Minibinder variants against ribokinase

Target, ribokinase: MNVCVVGAANIDLISYVPRLPRIGETLHGSSFQMGYGGKGANQAVMAAKLGARVTMVCKLGQDVFGEGTLENFREHGVDTTHVTFTEYAFSGVAPIAVDPEGRNAIIIVTGANDLLSLDDLERARPAIAASDVVVCQLELPVETTLAALRIAREESVRTIFNPAPAREELPEELYRLSDVICPNEPETELLTGMPAGQEAARQLLARGAGSVVLTLGDRGCLVVDGEGATHVPVEQVRAVDTTGAGDAFVGALATFLAAGRSLVDAAERANAVAALSVQGRGTQTSFPSGAQLPADFR

Starting binder: GRRRRKSRREQALEEAYEKAMTILLDYLAEIEEGGDIDPEDVDEVFDKVDLPSEEYREAIERGELTNAEALAHFAALIAEELR

Predicted starting complex, target first:
Amino acid sequence: MNVCVVGAANIDLISYVPRLPRIGETLHGSSFQMGYGGKGANQAVMAAKLGARVTMVCKLGQDVFGEGTLENFREHGVDTTHVTFTEYAFSGVAPIAVDPEGRNAIIIVTGANDLLSLDDLERARPAIAASDVVVCQLELPVETTLAALRIAREESVRTIFNPAPAREELPEELYRLSDVICPNEPETELLTGMPAGQEAARQLLARGAGSVVLTLGDRGCLVVDGEGATHVPVEQVRAVDTTGAGDAFVGALATFLAAGRSLVDAAERANAVAALSVQGRGTQTSFPSGAQLPADFR
Amino acid sequence: GRRRRKSRREQALEEAYEKAMTILLDYLAEIEEGGDIDPEDVDEVFDKVDLPSEEYREAIERGELTNAEALAHFAALIAEELR
């Protein structure tokens, strides 16, 4: 099962605070954690920990963070042939505040991620073509994401588009290029102007997406396609840190789709993976391995 | 012993990190209202520690990084040194 991820990689600077900051308020963090992050990187590492053969396509700065990120990919067995470096920007960085309920506030400094080029994507075309699925997010320039999804469609590779972080508008072509679009509730509401649910998901289908997997937090997810809607529940667990749960879900969804599972079966397994991830701190450090899943979900 | 106590260097790194993250979190709280980072606060963080800051200052001067971007990157450098 081959997964190609085209996306961003960042260094996360995580502060655990008594509450999220309010306008005009200064808070002092009680502890900090530095970690590897970026939605693309997180989804790639999640898929690799589940046993997928993962290719990462991204751009890093020629700095200590770029080298650390490359080594972290390699430690997880991610194929780094298309992880390239630029001297023209620093590696991406994301300061994050996390409260006791696991809610967060993030600044994303994209850095080198903005310099992943169309030429880089063309060089990655053979790896894309060899993949069962291609996964993209919204942490690269939209033109770059469009190009990656176009290449995947030209090569007849299934596309998964995670429209994160939330945006109000996207080029309509992004929907048409998405075999699966996987938003959360706020992302769905911003994109559709509707409460997140079956009606909003049908709007995304009407705009050209092949299917919708709308995540609902501790209520699981809603899978909507041309045949109808299925609510896929998840067992409730005590959350410690939800920061990486969305990326764990998307990485797992990609892995199980690449393994040939139906969309509903893959979503059920992705729920279980995300539920495990929220029981630990951090993003990638909270991601379970395949061995931690129930045997019938492997 | 040094392994049991924080060195002066370690203490300076921790203080610079706490200051940098406080500035960034305050900026995050104010960003929708047009809040900004005071360049003098960034310089103070750069000056608190013996880590290389010249590249960040030059990038800010050339307009290649904002103060927030440079401070976030420098905070990551401090955090790496503290690991």

All structures and outcomes here are computed rather than measured, with each effect taken from a comparison of predicted interfaces.

1. The variant with phenylalanine in place of Leu28 and alanine in place of Leu77 is predicted to bind worse than the starting binder. Leu28 lies against target Ala105, Ile106 and Ile107, and Leu77 against target Phe65. The variant cannot be placed reliably, so its contacts and each substitution's share of the loss are unknown. The starting binder remains the working design.

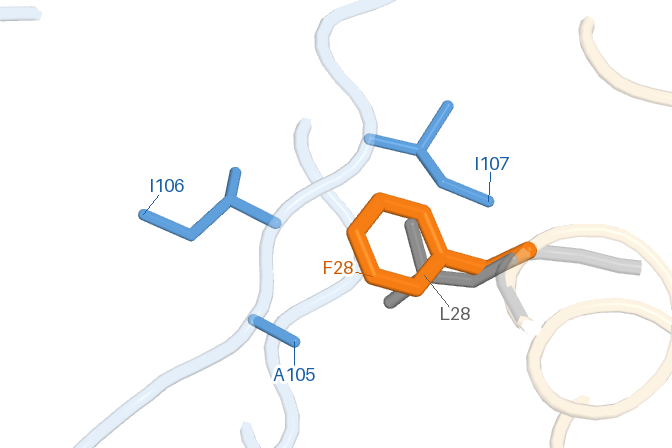
Phenylalanine (orange) in place of Leu28 (gray), overlaid on the earlier design's pose, with target Ala105, Ile106 and Ile107 in blue. Dashes in these pictures mark polar contacts in a single prediction; the discussion ignores those that don't recur across predictions.

2. With proline in place of Leu25 and leucine in place of Glu69, predicted engagement of the target wanes. The original residues touch target Ala97 and Val109, respectively, and the variant has no dependable modelled position. Proline lacks a backbone amide hydrogen and may disrupt binder helix 1, though its effect is not isolated. Neither substitution is kept.

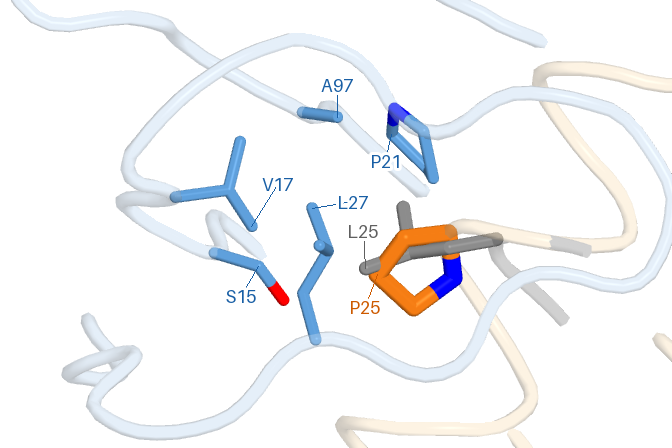
Proline in place of Leu25, with target Pro21, Leu27 and Ala97.

3. With lysine in place of Glu55, the modelled grip is about as tight as before. Both side chains rest on target Phe90 from binder helix 3, which suggests that the sign of the charge matters little here. The working design keeps Glu55.

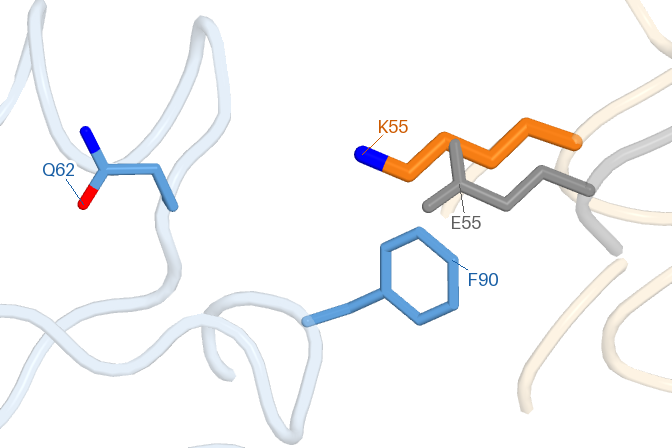
Lysine in place of Glu55, with target Gln62 and Phe90.

4. With tryptophan in place of Tyr27 and isoleucine in place of Leu77, the complex is expected to form less readily. Tyr27 meets target Ile107, and Leu77 meets target Phe65. The larger ring may be hard to accommodate, but the variant's placement is too uncertain to show a cause. Both substitutions are dropped.

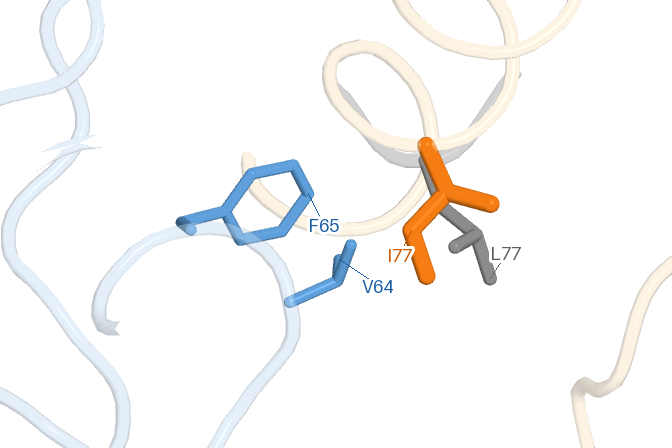
Isoleucine in place of Leu77, with target Val64 and Phe65.

5. Relative to the working design, serine in place of Thr22 leaves the predicted interaction about as strong. Threonine, on binder helix 1, only grazes target Thr26 and Leu27, whereas serine hydrogen-bonds to the backbone of target Glu25. The new bond brings no evident benefit, perhaps because it replaces bonds to water. Thr22 stays.

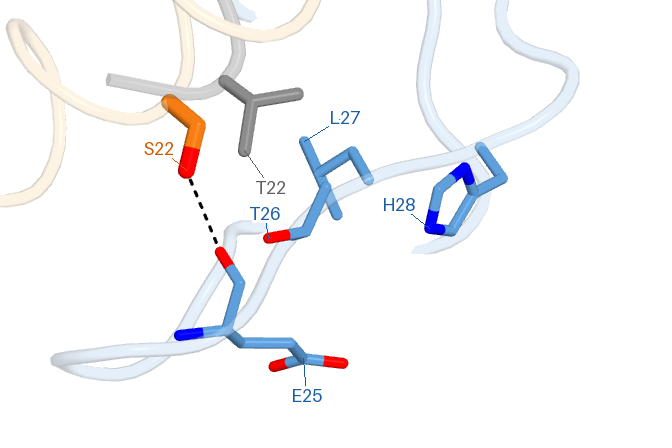
Serine in place of Thr22, with target Glu25, Thr26 and Leu27.

6. The variant with phenylalanine in place of Leu25 is predicted to bind far better. Leucine reaches only target Ala97, while the ring also contacts target Pro21, Pro95, Ile96, Ala105 and Ile107. It probably fills a nonpolar hollow between the target's strands and a neighboring loop. Elsewhere, binder Ala72 gains target Val109, binder His73 trades its packing and hydrogen bond with target Ser91 for target Phe65, and binder Leu28 loses target Ala105. This becomes the working design.

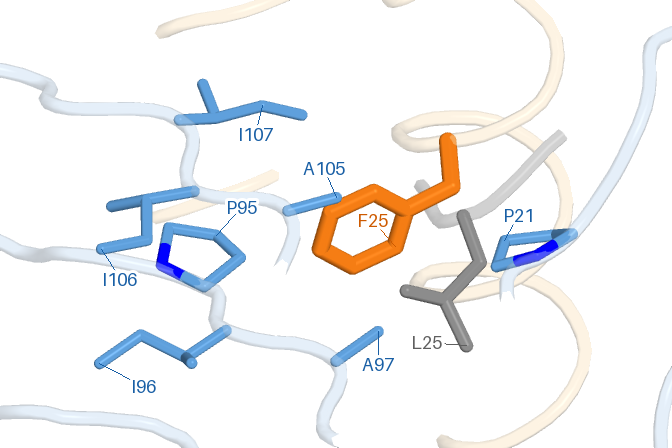
Phenylalanine in place of Leu25, with target Pro21, Pro95, Ile96, Ala97, Ala105 and Ile107.

7. With glutamine in place of Glu18 and valine in place of Leu24, computed engagement falls sharply. Glu18 hydrogen-bonds to target His28, but glutamine merely brushes that loop. Leu24 sits against target Pro95 and Ile107, which the shorter valine scarcely reaches. Binder Ala72 also loses target Val109. Either substitution could be responsible, and neither is kept.

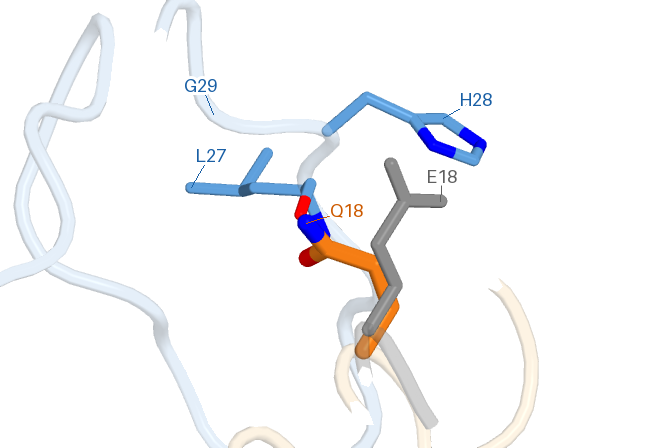
Glutamine in place of Glu18, with target Leu27, His28 and Gly29.

8. With leucine in place of both Ala68 and Glu80, the predicted grip is tighter than before. On binder helix 4, Leu80 keeps glutamate's contacts with target Met34 and Phe65 and adds target Val64. An uncharged side chain plausibly suits this greasy patch better. Leu68 skims target Ile107 and Val109, where alanine has no consistent contact, so it may contribute too. The gain comes despite some lost packing by binder Leu24, Ala72 and His73. Both substitutions enter the working design.

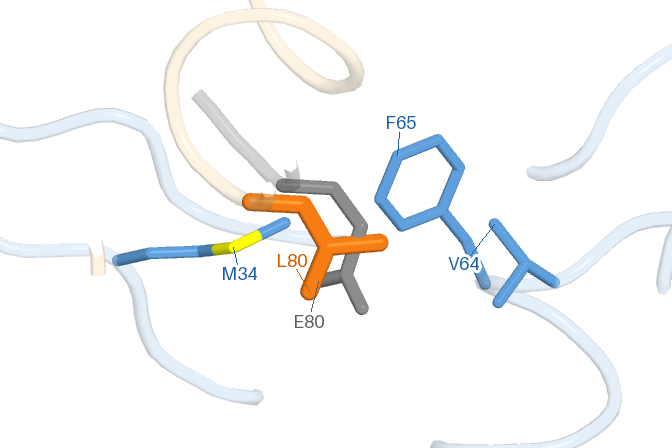
Leucine in place of Glu80, with target Met34, Val64 and Phe65.

9. With valine in place of Phe25 and tyrosine in place of Ala72, the complex is predicted to form much less readily. No trustworthy arrangement emerges for this variant. Valine is probably too small for the hollow around target Pro95 and Ala97, and tyrosine may crowd the spot where alanine meets target Val109. The working design is unchanged.

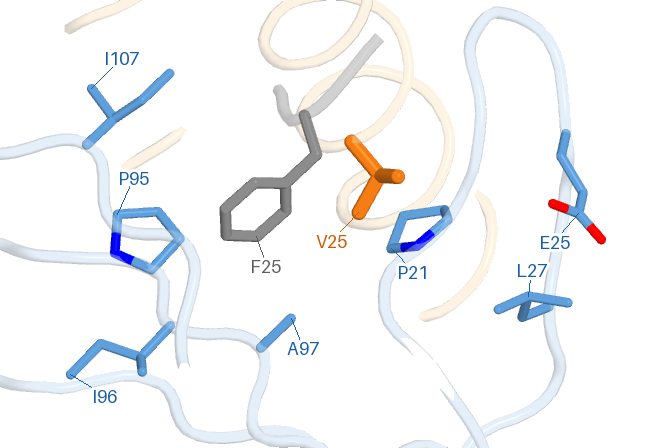
Valine in place of Phe25, with target Pro21, Pro95, Ala97 and Ile107.

10. Valine in place of Thr22 and threonine in place of Leu77 make the modelled interaction neither clearly stronger nor weaker. Valine keeps the contact with target Thr26 but cannot make the hydrogen bond that Thr22 now forms with the backbone of target Leu27, so that bond appears dispensable. Thr77 still touches target Phe65, while binder Leu80 loses target Met34. Neither substitution is carried forward.

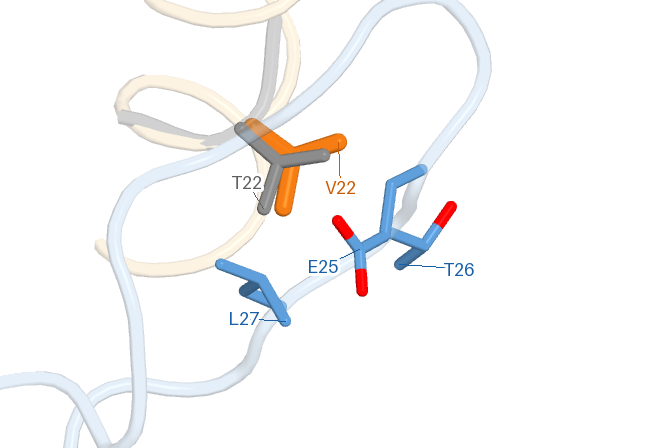
Valine in place of Thr22, with target Glu25, Thr26 and Leu27.

11. The variant with proline in place of Glu55 and histidine in place of Leu80 is expected to bind about equally well. Both glutamate and proline have only marginal contact with target Phe90. Histidine covers target Met34, Val64 and Phe65 as leucine does, suggesting that this patch also accepts a largely neutral ring. Binder Leu68, Ala72 and His73 gain some packing without a net benefit. The working design stands.

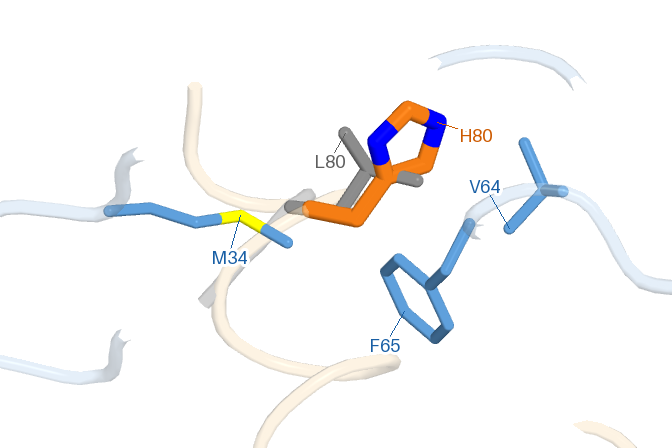
Histidine in place of Leu80, with target Met34, Val64 and Phe65.

12. With phenylalanine in place of Glu18 and aspartate in place of Leu24, predicted engagement drops steeply. Phe18 settles on target Gly29, in a loop that glutamate now only skirts. Asp24 gives up leucine's contact with target Pro95 and hardly reaches target Ile107. A short, charged side chain beside these nonpolar residues is a likely cost, although it is not tested alone and other contacts shift too. Both substitutions are dropped.

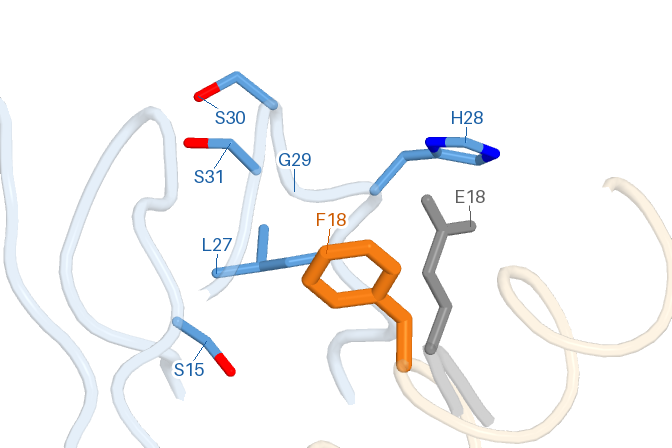
Phenylalanine in place of Glu18, with target Leu27, His28, Gly29 and Ser30.

13. With leucine in place of Asp26 and lysine in place of Leu28, the computed grip tightens. Asp26 touches target Ile23 and hydrogen-bonds to the backbone of target Gly24, whereas leucine lies on target Pro21 and Arg22. Lys28 keeps target Ile107 and adds target Ala105, presumably through its long hydrocarbon stem. Binder Thr22 and Phe25 gain packing on target Leu27 and Ile106, respectively. Closer seating of helix 1 may explain the joint gain. Both substitutions join the working design.

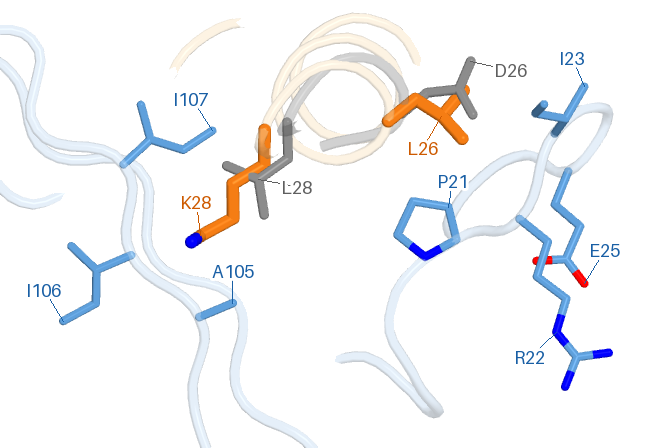
Leucine in place of Asp26 and lysine in place of Leu28, with target Pro21, Arg22, Ile23, Ala105 and Ile107.

14. With threonine in place of Phe25, the complex is expected to form less readily. Threonine retains target Pro95, Ile96 and Ala97 but loses target Pro21 and the strand from Ala105 to Ile107. Binder Thr22 and Lys28 also lose contacts. This single substitution supports the idea that the ring's size lets it span the hollow. Phe25 stays.

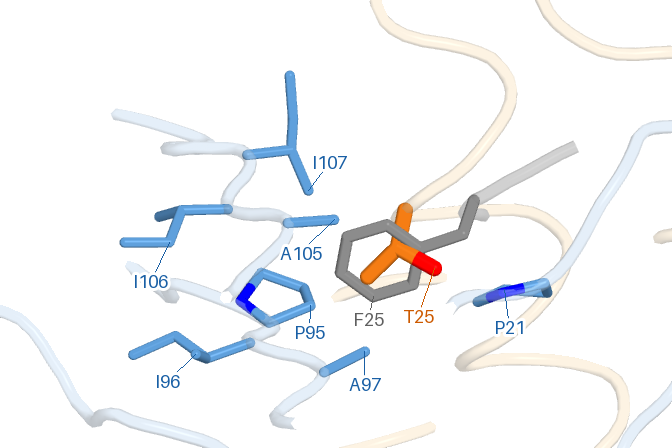
Threonine in place of Phe25, with target Pro21, Pro95, Ala97, Ala105 and Ile107.

15. Relative to the working design, serine in place of His73 makes the predicted interaction far weaker. Histidine bridges target Phe65 and Phe90 from binder helix 4, while serine reaches only Phe90. Binder Leu77 also parts from target Phe65, so poorer coverage of that aromatic side chain is the likely cause. His73 stays.

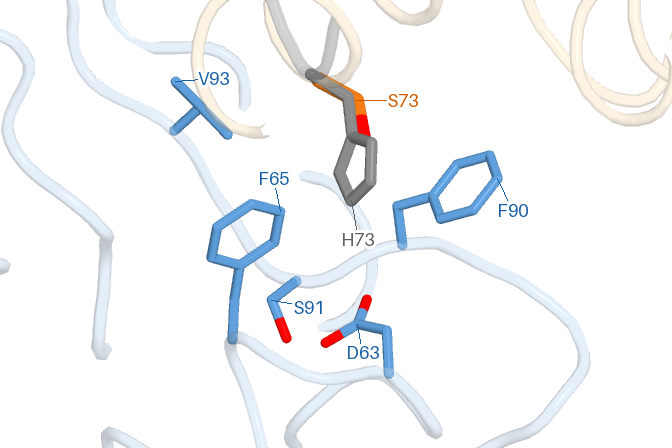
Serine in place of His73, with target Phe65, Phe90, Ser91 and Val93.

The best design overall is variant 13, which is predicted to bind far better than the start. It differs from the start by Phe25, Leu26, Lys28, Leu68 and Leu80.

Final binder: GRRRRKSRREQALEEAYEKAMTILFLYKAEIEEGGDIDPEDVDEVFDKVDLPSEEYREAIERGELTNLEALAHFAALIALELR

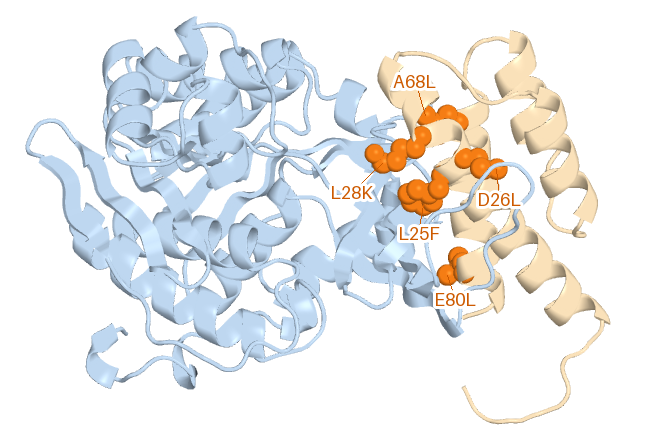
The final complex, with the target in pale blue, the binder in pale orange and side chains that differ from the start as orange spheres.

The predictions favor a mostly nonpolar face built from binder helices 1 and 4. The clearest preferences are for rings at two binder positions: phenylalanine at 25, spanning target Pro21 and the strands around Ala97 and Ile107, and histidine at 73, bridging target Phe65 and Phe90.

Paired substitutions give less certain support to leucine at 24 against target Pro95, leucine at 26 with lysine at 28, and leucine at 68 with leucine or histidine at 80, the latter position covering target Met34, Val64 and Phe65. Binder positions 22 and 55 tolerate the replacements tried, and 77 accepts threonine.

The predictions disfavor small side chains at binder positions 25 and 73. On the weaker evidence of pairs, they also argue against a short or charged residue at 24, proline within helix 1, and bulkier aromatic replacements at 27, 28 and 72.